The site on this target, a P22 phage major capsid protein family protein from Porphyromonas, posed a problem of mixed chemistry. Its largely helical surface placed aromatic and aliphatic side chains among charged and polar ones, so a binder had to cover the former without stranding the latter from water or a partner. All structures and binding effects described here were computed, not measured.

Target sequence: MALQKEIWLDHLVKNLFPDNSFLARSFNADQFVRAGKIVHIPNAGEKQEANVGPISRPKVATEMVDTELTFEIKEIYTDPIYIQNADKYELSYDKRDAVLSATKGALEDKVATEILKSWIPTDTERSITTAKATFGRKDVLKAQTMLNKEDIPQEGRTLLLDAIAYEQLLEDLTEAQVNAFLASANASTGILGKLYGFDVMLRSTLVGDNSAFAWHKNWVCRALGEKEMFIQENDPLYYADVLSFIVRADGSQMNKKGLGTVAFKKGTGV

Starting binder, 80 residues: SEAEELEEIIEELRKILELIEKDPKEAGKMLEDFFRKYGYPEAAEKINDKLENDPEFRKRAAEQIKIALIAFTLLKRAAQ

The predicted pose of the binder on its target:
């Protein structure tokens, strides 16, 4: 019980200052970046068959069709920030650092949103409207069923909820389920609990009208570059130091059919 | 008791949430004091003046405090 109090205080802190840790729950495609812009991933998201029974080699060699995932990395940037020379002498050192930190945080949040947008399926088979106006445990079970039917591994499944969907899910759980869910929380990983095989995480908002998104770590990818800061000191055009931040980043589904992903939008039912 | 500790946390967070739109500067000080009281001095430092000067942070903070209140209320019920 005392441990659960500390876990939820840790979650409050993490959610006030998000680190976008859900991005790490994806295939890291940085090694496949070409010319700093194009990502090529050979054999992405394909499942190979295995045989059971007496040891034998395949009777006919199956032609391996290398499916290659290709996507372009976006440049994501902030508007230029001007620190006028007079402000440099009047601003405390701590306040300048706070402005720079806030701008980097906004860039990081925008990068996370763009990557998440690239993961969320849009086709009707995987973008599901819930039967009720609320998100609940039956929706989580449907996501579990879909991934199980696709033989997606049990370990490495994540469910990301917006703030409202998370609240609605907690209210829909039975008392026994709430206790088990909260007991499975892990603040160091950002996991709020586990339900139906998913590690449940929170983001204040997702993308568009999506309220929930479930995926497996091997069926989505990320490509993250370093953040770059460009500075022009004493710019004669603006009589100021001029600062901007840029990063090259994007992601993709690892399978063109969207295997291992399910998104939810709230319906209108009661 | 554990239920009394959770009730104190709940009341402190409710007060912050009540002020967050009316007096963001005071709410920010209360949130900093809250985090220092419960052993999160680095989080308290990161608050700085963000509730007053960052509308997106203010909105996030209100949402996250509401979510935390739900979780602590459930934990308090389990502790009774």
């Amino acid at each position: 019980m005392a441990l659960q109090k500390e876990i939820w205080l840790d979650h409050l802190v993490k959610n006030l200052f998000p680190d976008n840790s859900f991005l790490a729950r994806s295939f890291n495609a940085d090694q496949f970046v070409r010319a700093g812009k194009i990502v090529h991933i050979p054999n992405a998201g394909e499942k190979q068959e295995a045989n059971v029974g007496p040891i034998s080699r395949p009777k006919v060699a199956t032609e391996m069709v290398d499916t290659e995932l290709t996507f372009e990395i976006k440049e994501i940037y902030t508007d230029p920030i001007y620190i006028q020379n007079a402000d440099k002498y009047e601003l405390s050192y701590d306040k300048r650092d706070a402005v720079l930190s806030a701008t980097k945080g906004a860039l990081e949040d925008k990068v996370a949103t763009e990557i998440l947008k690239s993961w969320i399926p849009t086709d009707t088979e995987r973008s599901i409207t819930t039967a009720k106006a609320t998100f609940g445990r039956k929706d989580v079970l449907k996501a579990q069923t879909m991934l199980n039917k696709e033989d997606i591994p049990q370990e490495g499944r994540t469910l990301l909820l917006d703030a409202i969907a998370y609240e609605q899910l907690l209210e829909d759980l039975t008392e026994a389920q709430v206790n088990a869910f909260l007991a499975s929380a892990n603040a160091s990983t950002g996991i709020l609990g586990k339900l139906y095989g998913f590690d449940v995480m929170l983001r204040s908002t997702l993308v568009g009208d999506n309220s929930a998104f479930a995926w497996h770590k091997n069926w989505v990818c990320r490509a993250l570059g370093e953040k770059e800061m460009f500075i022009q000191e004493n710019d004669p055009l603006y009589y100021a130091d001029v600062l901007s931040f840029i990063v090259r980043a994007d992601g993709s589904q690892m399978n063109k059919k969207g295997l291992g992903t399910v998104a939810f939008k709230k319906g209108t039912g009661v | 008791s554990e239920a009394e500790e959770l009730e104190e946390i709940i009341e402190e967070l409710r007060k912050i949430l009540e002020l967050i739109e009316k007096d963001p500067k005071e709410a920010g000080k209360m949130l900093e004091d809250f985090f220092r009281k419960y052993g999160y001095p680095e989080a308290a430092e990161k608050i700085n003046d963000k509730l007053e000067n960052d509308p997106e942070f203010r909105k996030r903070a209100a949402e996250q405090i509401k979510i935390a209140l739900i979780a602590f209320t459930l934990l308090k019920r389990a502790a009774q």

## Trial 1: F72Q

The F72Q change made predicted binding much stronger. Phe72, on the binder's fifth helix, had rested against target Lys5, Trp8 and Leu9. Gln72 touched only Lys5 but hydrogen-bonded to its backbone, while binder Lys66 gained a salt bridge to target Glu167. A slimmer, polar side chain may have let the helix seat better. This became the best design so far.

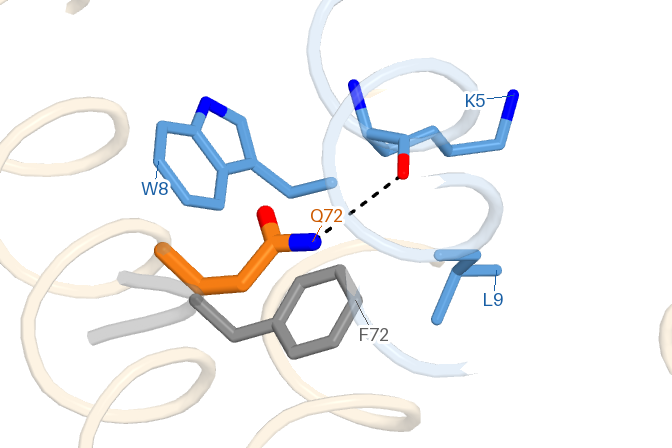
F72Q near target Lys5, Trp8 and Leu9, with the old side chain gray, the new one orange and target residues blue. Here and below, any dashes link polar atoms that lie close in one sampled model; a bond that most other predictions lack is treated as absent in the text.

## Trial 2: I67M

With I67M, predicted affinity fell sharply, and the change was dropped. Binder Ile67 had packed against target Ala163 and Tyr166. The variant could not be docked with confidence, so its contacts were unknown, but the longer, more flexible methionine may have fitted this patch poorly.

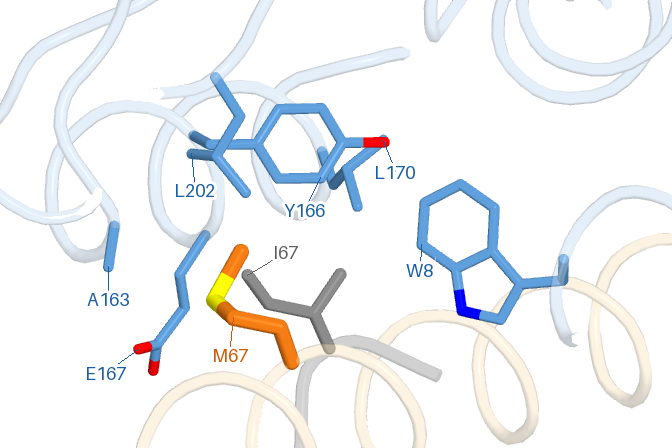
I67M with target Trp8, Ala163, Tyr166, Glu167, Leu170 and Leu202.

## Trial 3: A43G, A71G, A78D

Together, A43G, A71G and A78D gave far weaker predicted binding and were discarded. Binder Ala43 had touched target Val13, Ala71 had touched Trp8, and Ala78 had grazed Asn179. No reliable complex emerged. Glycine removes a packing methyl group and tends to destabilize helices, although no single change could be blamed.

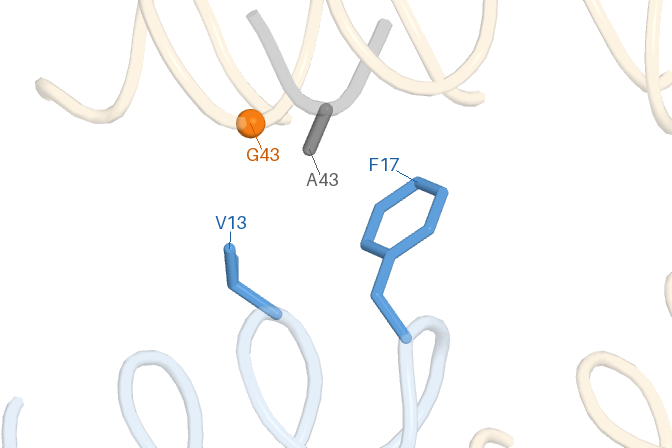
A43G beside target Val13 and Phe17.

## Trial 4: F35Y

F35Y lowered predicted affinity substantially, so Phe35 stayed. Either ring, on the binder's second helix, contacted target Leu12, Val13 and Leu16. The added hydroxyl probably lacked a partner in these nonpolar surroundings, and binder Tyr40 also lost its hydrogen bond to the backbone of target Glu6.

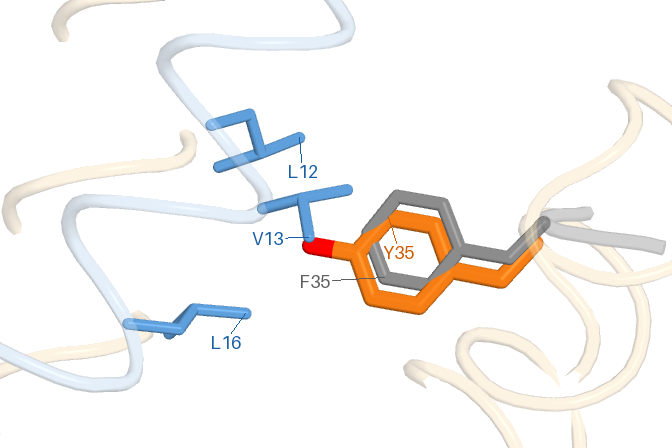
F35Y against target Leu12, Val13 and Leu16.

## Trial 5: R60Y, A61L, A78E

Predicted binding with R60Y, A61L and A78E was much weaker, and none was kept. Binder Arg60 had hydrogen-bonded to the backbone of target Leu16 and packed against Pro18, whereas Ala61 and Ala78 had made only marginal contact. Losing the arginine's bond was one possible cause, but the variant's placement was uncertain and the changes were not separated.

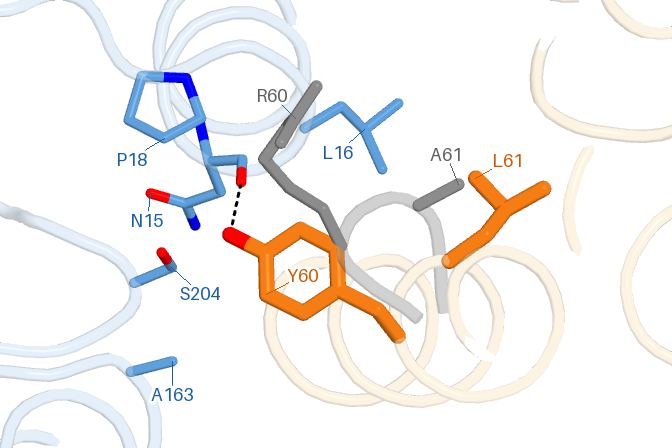
R60Y and A61L near target Asn15, Leu16, Pro18, Ala163 and Ser204.

## Trial 6: Q72R

Predicted affinity fell with Q72R, and glutamine was retained. Binder Arg72 lay against target Trp8, giving up the backbone hydrogen bond to Lys5. Three residues of the binder's first helix gained contact with Trp8, but Ala71 lost it. A positive charge close to target Lys5 may also have been unfavorable.

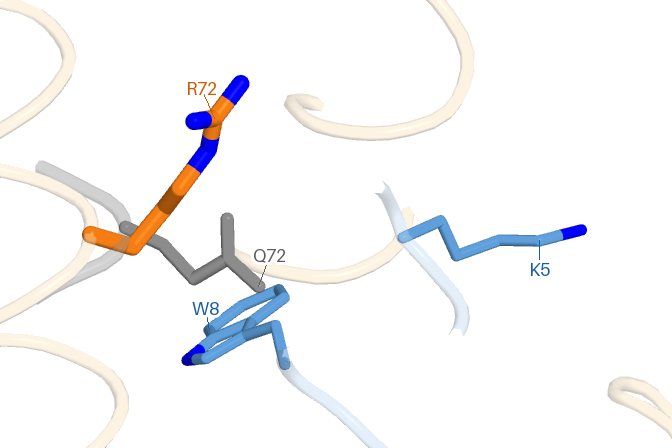
Q72R beside target Lys5 and Trp8.

## Trial 7: I9W, I67V, A71F

The combination of I9W, I67V and A71F greatly weakened predicted binding and was set aside. Binder Ile9 had contacted target Lys5 and Leu9, Ile67 had contacted Ala163 and Tyr166, and Ala71 had contacted Trp8. Two large rings may have crowded the interface while valine left a gap, but no dependable structure was available to support this.

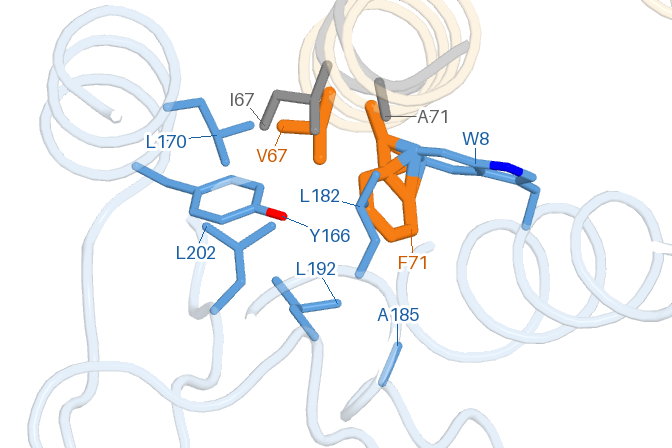
A71F and I67V among target Trp8, Tyr166, Leu170, Leu182, Ala185, Leu192 and Leu202.

## Trial 8: E2V

E2V gave weaker predicted binding and was not kept. Near the binder's N-terminus, Glu2 had only brushed target Met1, whereas Val2 packed against it. The contacts did not explain the decline, though valine is generally the poorer helix former.

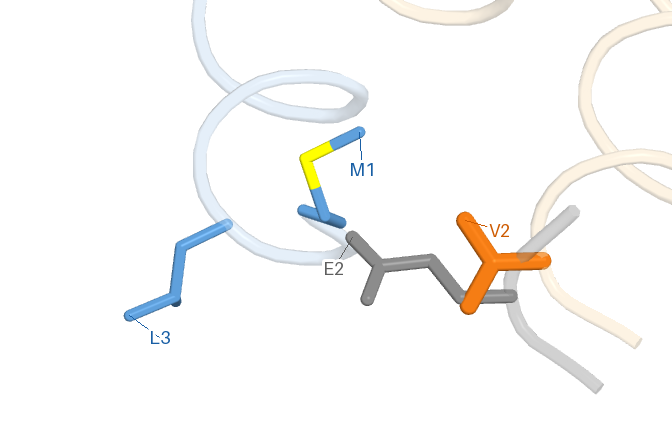
E2V near target Met1 and Leu3.

## Trial 9: E63Y

A large fall in predicted affinity followed E63Y, leaving the best design so far unchanged. Binder Glu63 had lain against target Ala163 and hydrogen-bonded to Ser204 in a loop. The variant had no trustworthy binding mode; a bulky ring probably could not reproduce the carboxylate's interaction.

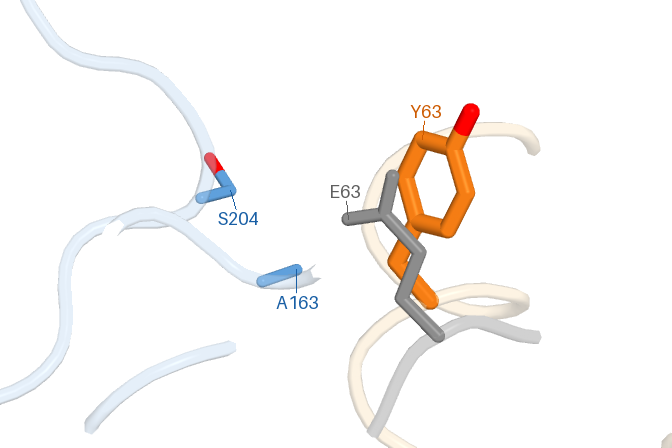
E63Y beside target Ala163 and Ser204.

## Trial 10: Y38R, Q64M, I70T

Predicted affinity rose with Y38R, Q64M and I70T. Binder Arg38 touched target Leu9, as the tyrosine had. Met64 gave up glutamine's hydrogen bond to target Asn15 but extended its packing to Leu16 and Leu202, which suited a nonpolar chain. Thr70 added a hydrogen bond to target Glu167, which isoleucine could only rest against. The credit could not be divided, and all three were carried forward.

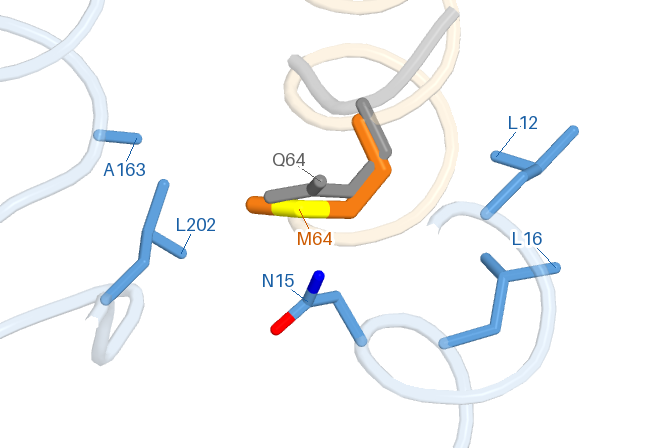
Q64M among target Leu12, Asn15, Leu16, Ala163 and Leu202.

## Trial 11: E63K

E63K weakened predicted binding, so Glu63 remained. Binder Lys63 still reached target Ala163 but made no hydrogen bond to Ser204. Taken with the tyrosine result, this suggested that the position depended on a well-placed hydrogen-bond acceptor.

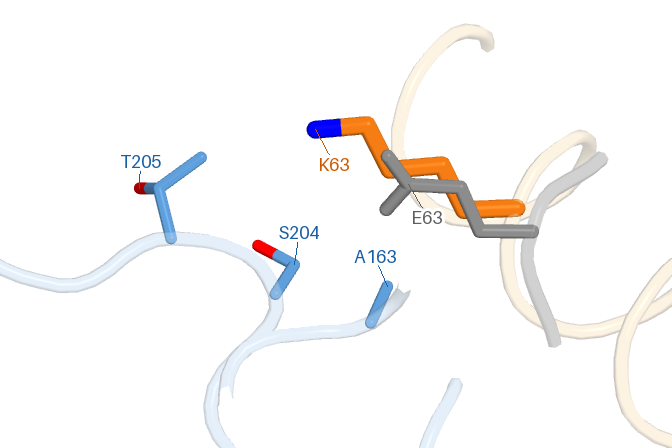
E63K near target Ala163, Ser204 and Thr205.

## Trial 12: A43Y

With A43Y, predicted affinity fell, and the change was rejected. On the binder's third helix, Tyr43 kept alanine's contact with target Val13 and added one with Phe17. The contacts therefore offered no explanation, and more aromatic packing was not in itself an advantage.

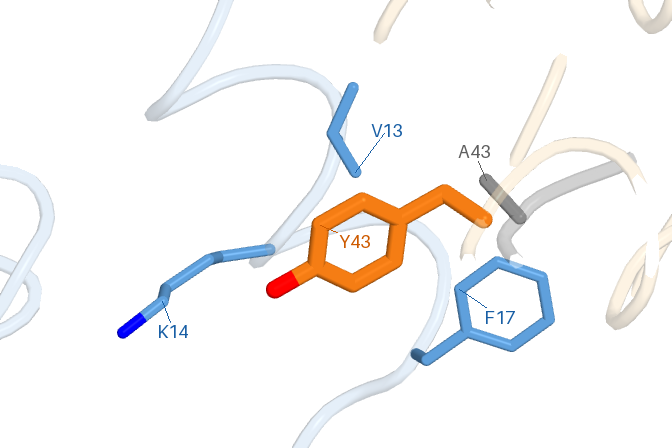
A43Y beside target Val13, Lys14 and Phe17.

## Trial 13: A71Q

Predicted binding was stronger with A71Q, which entered the best design so far. Binder Ala71 had simply touched target Trp8. Gln71 hydrogen-bonded to both Trp8 and Tyr166 and packed against Leu182, while the backbone of binder Ala68 also bonded to Trp8. The amide apparently satisfied the polar groups of two aromatic residues on separate target helices, outweighing a few lost packing contacts elsewhere.

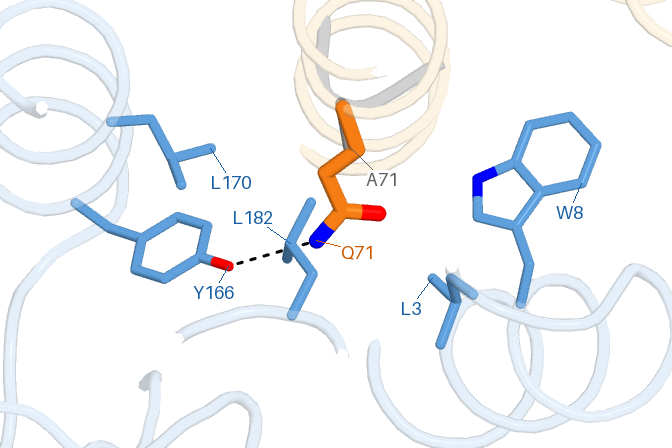
A71Q among target Leu3, Trp8, Tyr166, Leu170 and Leu182.

## Trial 14: E5D, L13I, I47K

E5D, L13I and I47K together caused a steep fall in predicted affinity and were not retained. Binder Glu5 had formed a salt bridge with target Lys5, but the shorter Asp5 made no stable contact. Ile13 kept leucine's contacts with target Trp8 and Leu12, and position 47 remained barely in reach of Phe17. Binder Gln71 also lost its bond to Trp8. The missing polar interactions were plausible causes, though no change was tested alone.

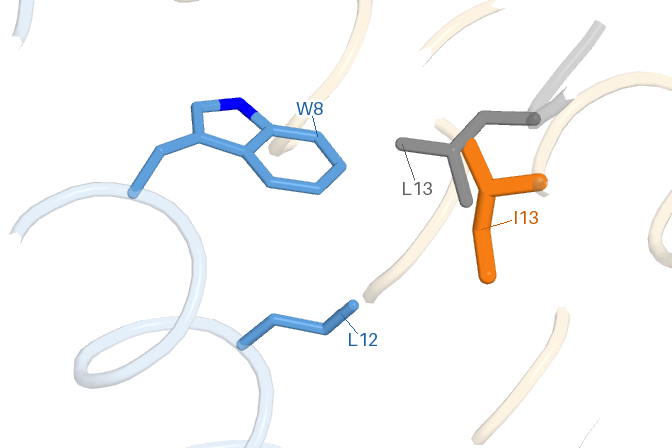
L13I against target Trp8 and Leu12.

## Trial 15: N48G, Q71A, Q72F

Predicted binding was far weaker with N48G, Q71A and Q72F, which were discarded. Position 48, in a binder loop, had no lasting target contact either way. Binder Ala71 forfeited the hydrogen bonds to target Trp8 and Tyr166, and Phe72 again covered Lys5, Trp8 and Leu9 as binder Leu6 and Ile9 lost touch with Trp8. Both reversions agreed with the earlier single changes favoring glutamine, although the glycine may have contributed.

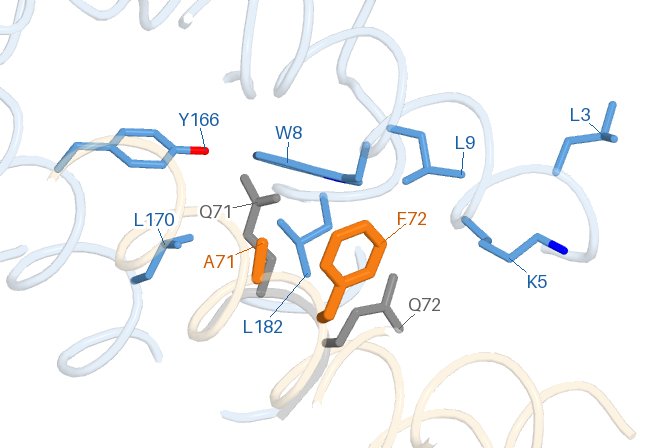
Q71A and Q72F near target Leu3, Lys5, Trp8, Leu9, Tyr166, Leu170 and Leu182.

## Final design and site preferences

The best design overall came from trial 13 and carried Y38R, Q64M, I70T, A71Q and F72Q. Its interface was modelled with confidence, and its predicted binding was much stronger than that of the starting binder.

Final sequence: SEAEELEEIIEELRKILELIEKDPKEAGKMLEDFFRKRGYPEAAEKINDKLENDPEFRKRAAEMIKIALTQQTLLKRAAQ

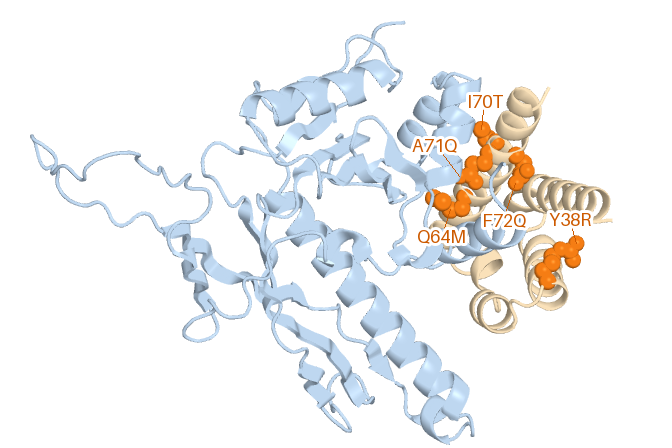
The final complex, with the target pale blue, the binder pale orange and side chains that differ from the start as orange spheres.

The predictions favored a close-fitting nonpolar core. Binder Phe35 covered target Leu12, Val13 and Leu16, the small Ala43 met Val13, and Ile67 sat against Ala163, Tyr166 and Leu202. Binder Leu6, Ile9 and Leu13 gathered around target Trp8.

Beside this core, the predictions favored polar side chains of the right length and charge: Gln71 to bridge target Trp8 and Tyr166, Gln72 next to it, and Glu63 for target Ser204. Glutamine at 72 was preferred over phenylalanine even though its bond to the Lys5 backbone did not persist. Binder Glu5 paired with target Lys5, Arg60 with the Leu16 backbone, Tyr40 with Glu6 and Asp10, and Lys66 and Thr70 with Glu167, although none of these was varied alone. Arg38, Met64 and Thr70 were supported only as a group.

The predictions argued against tyrosine at binder positions 35, 43 and 63, positive charge at 63 and 72, methionine at 67 and valine at 2. At this site, they generally favored a matched hydrogen-bond partner over added aromatic bulk.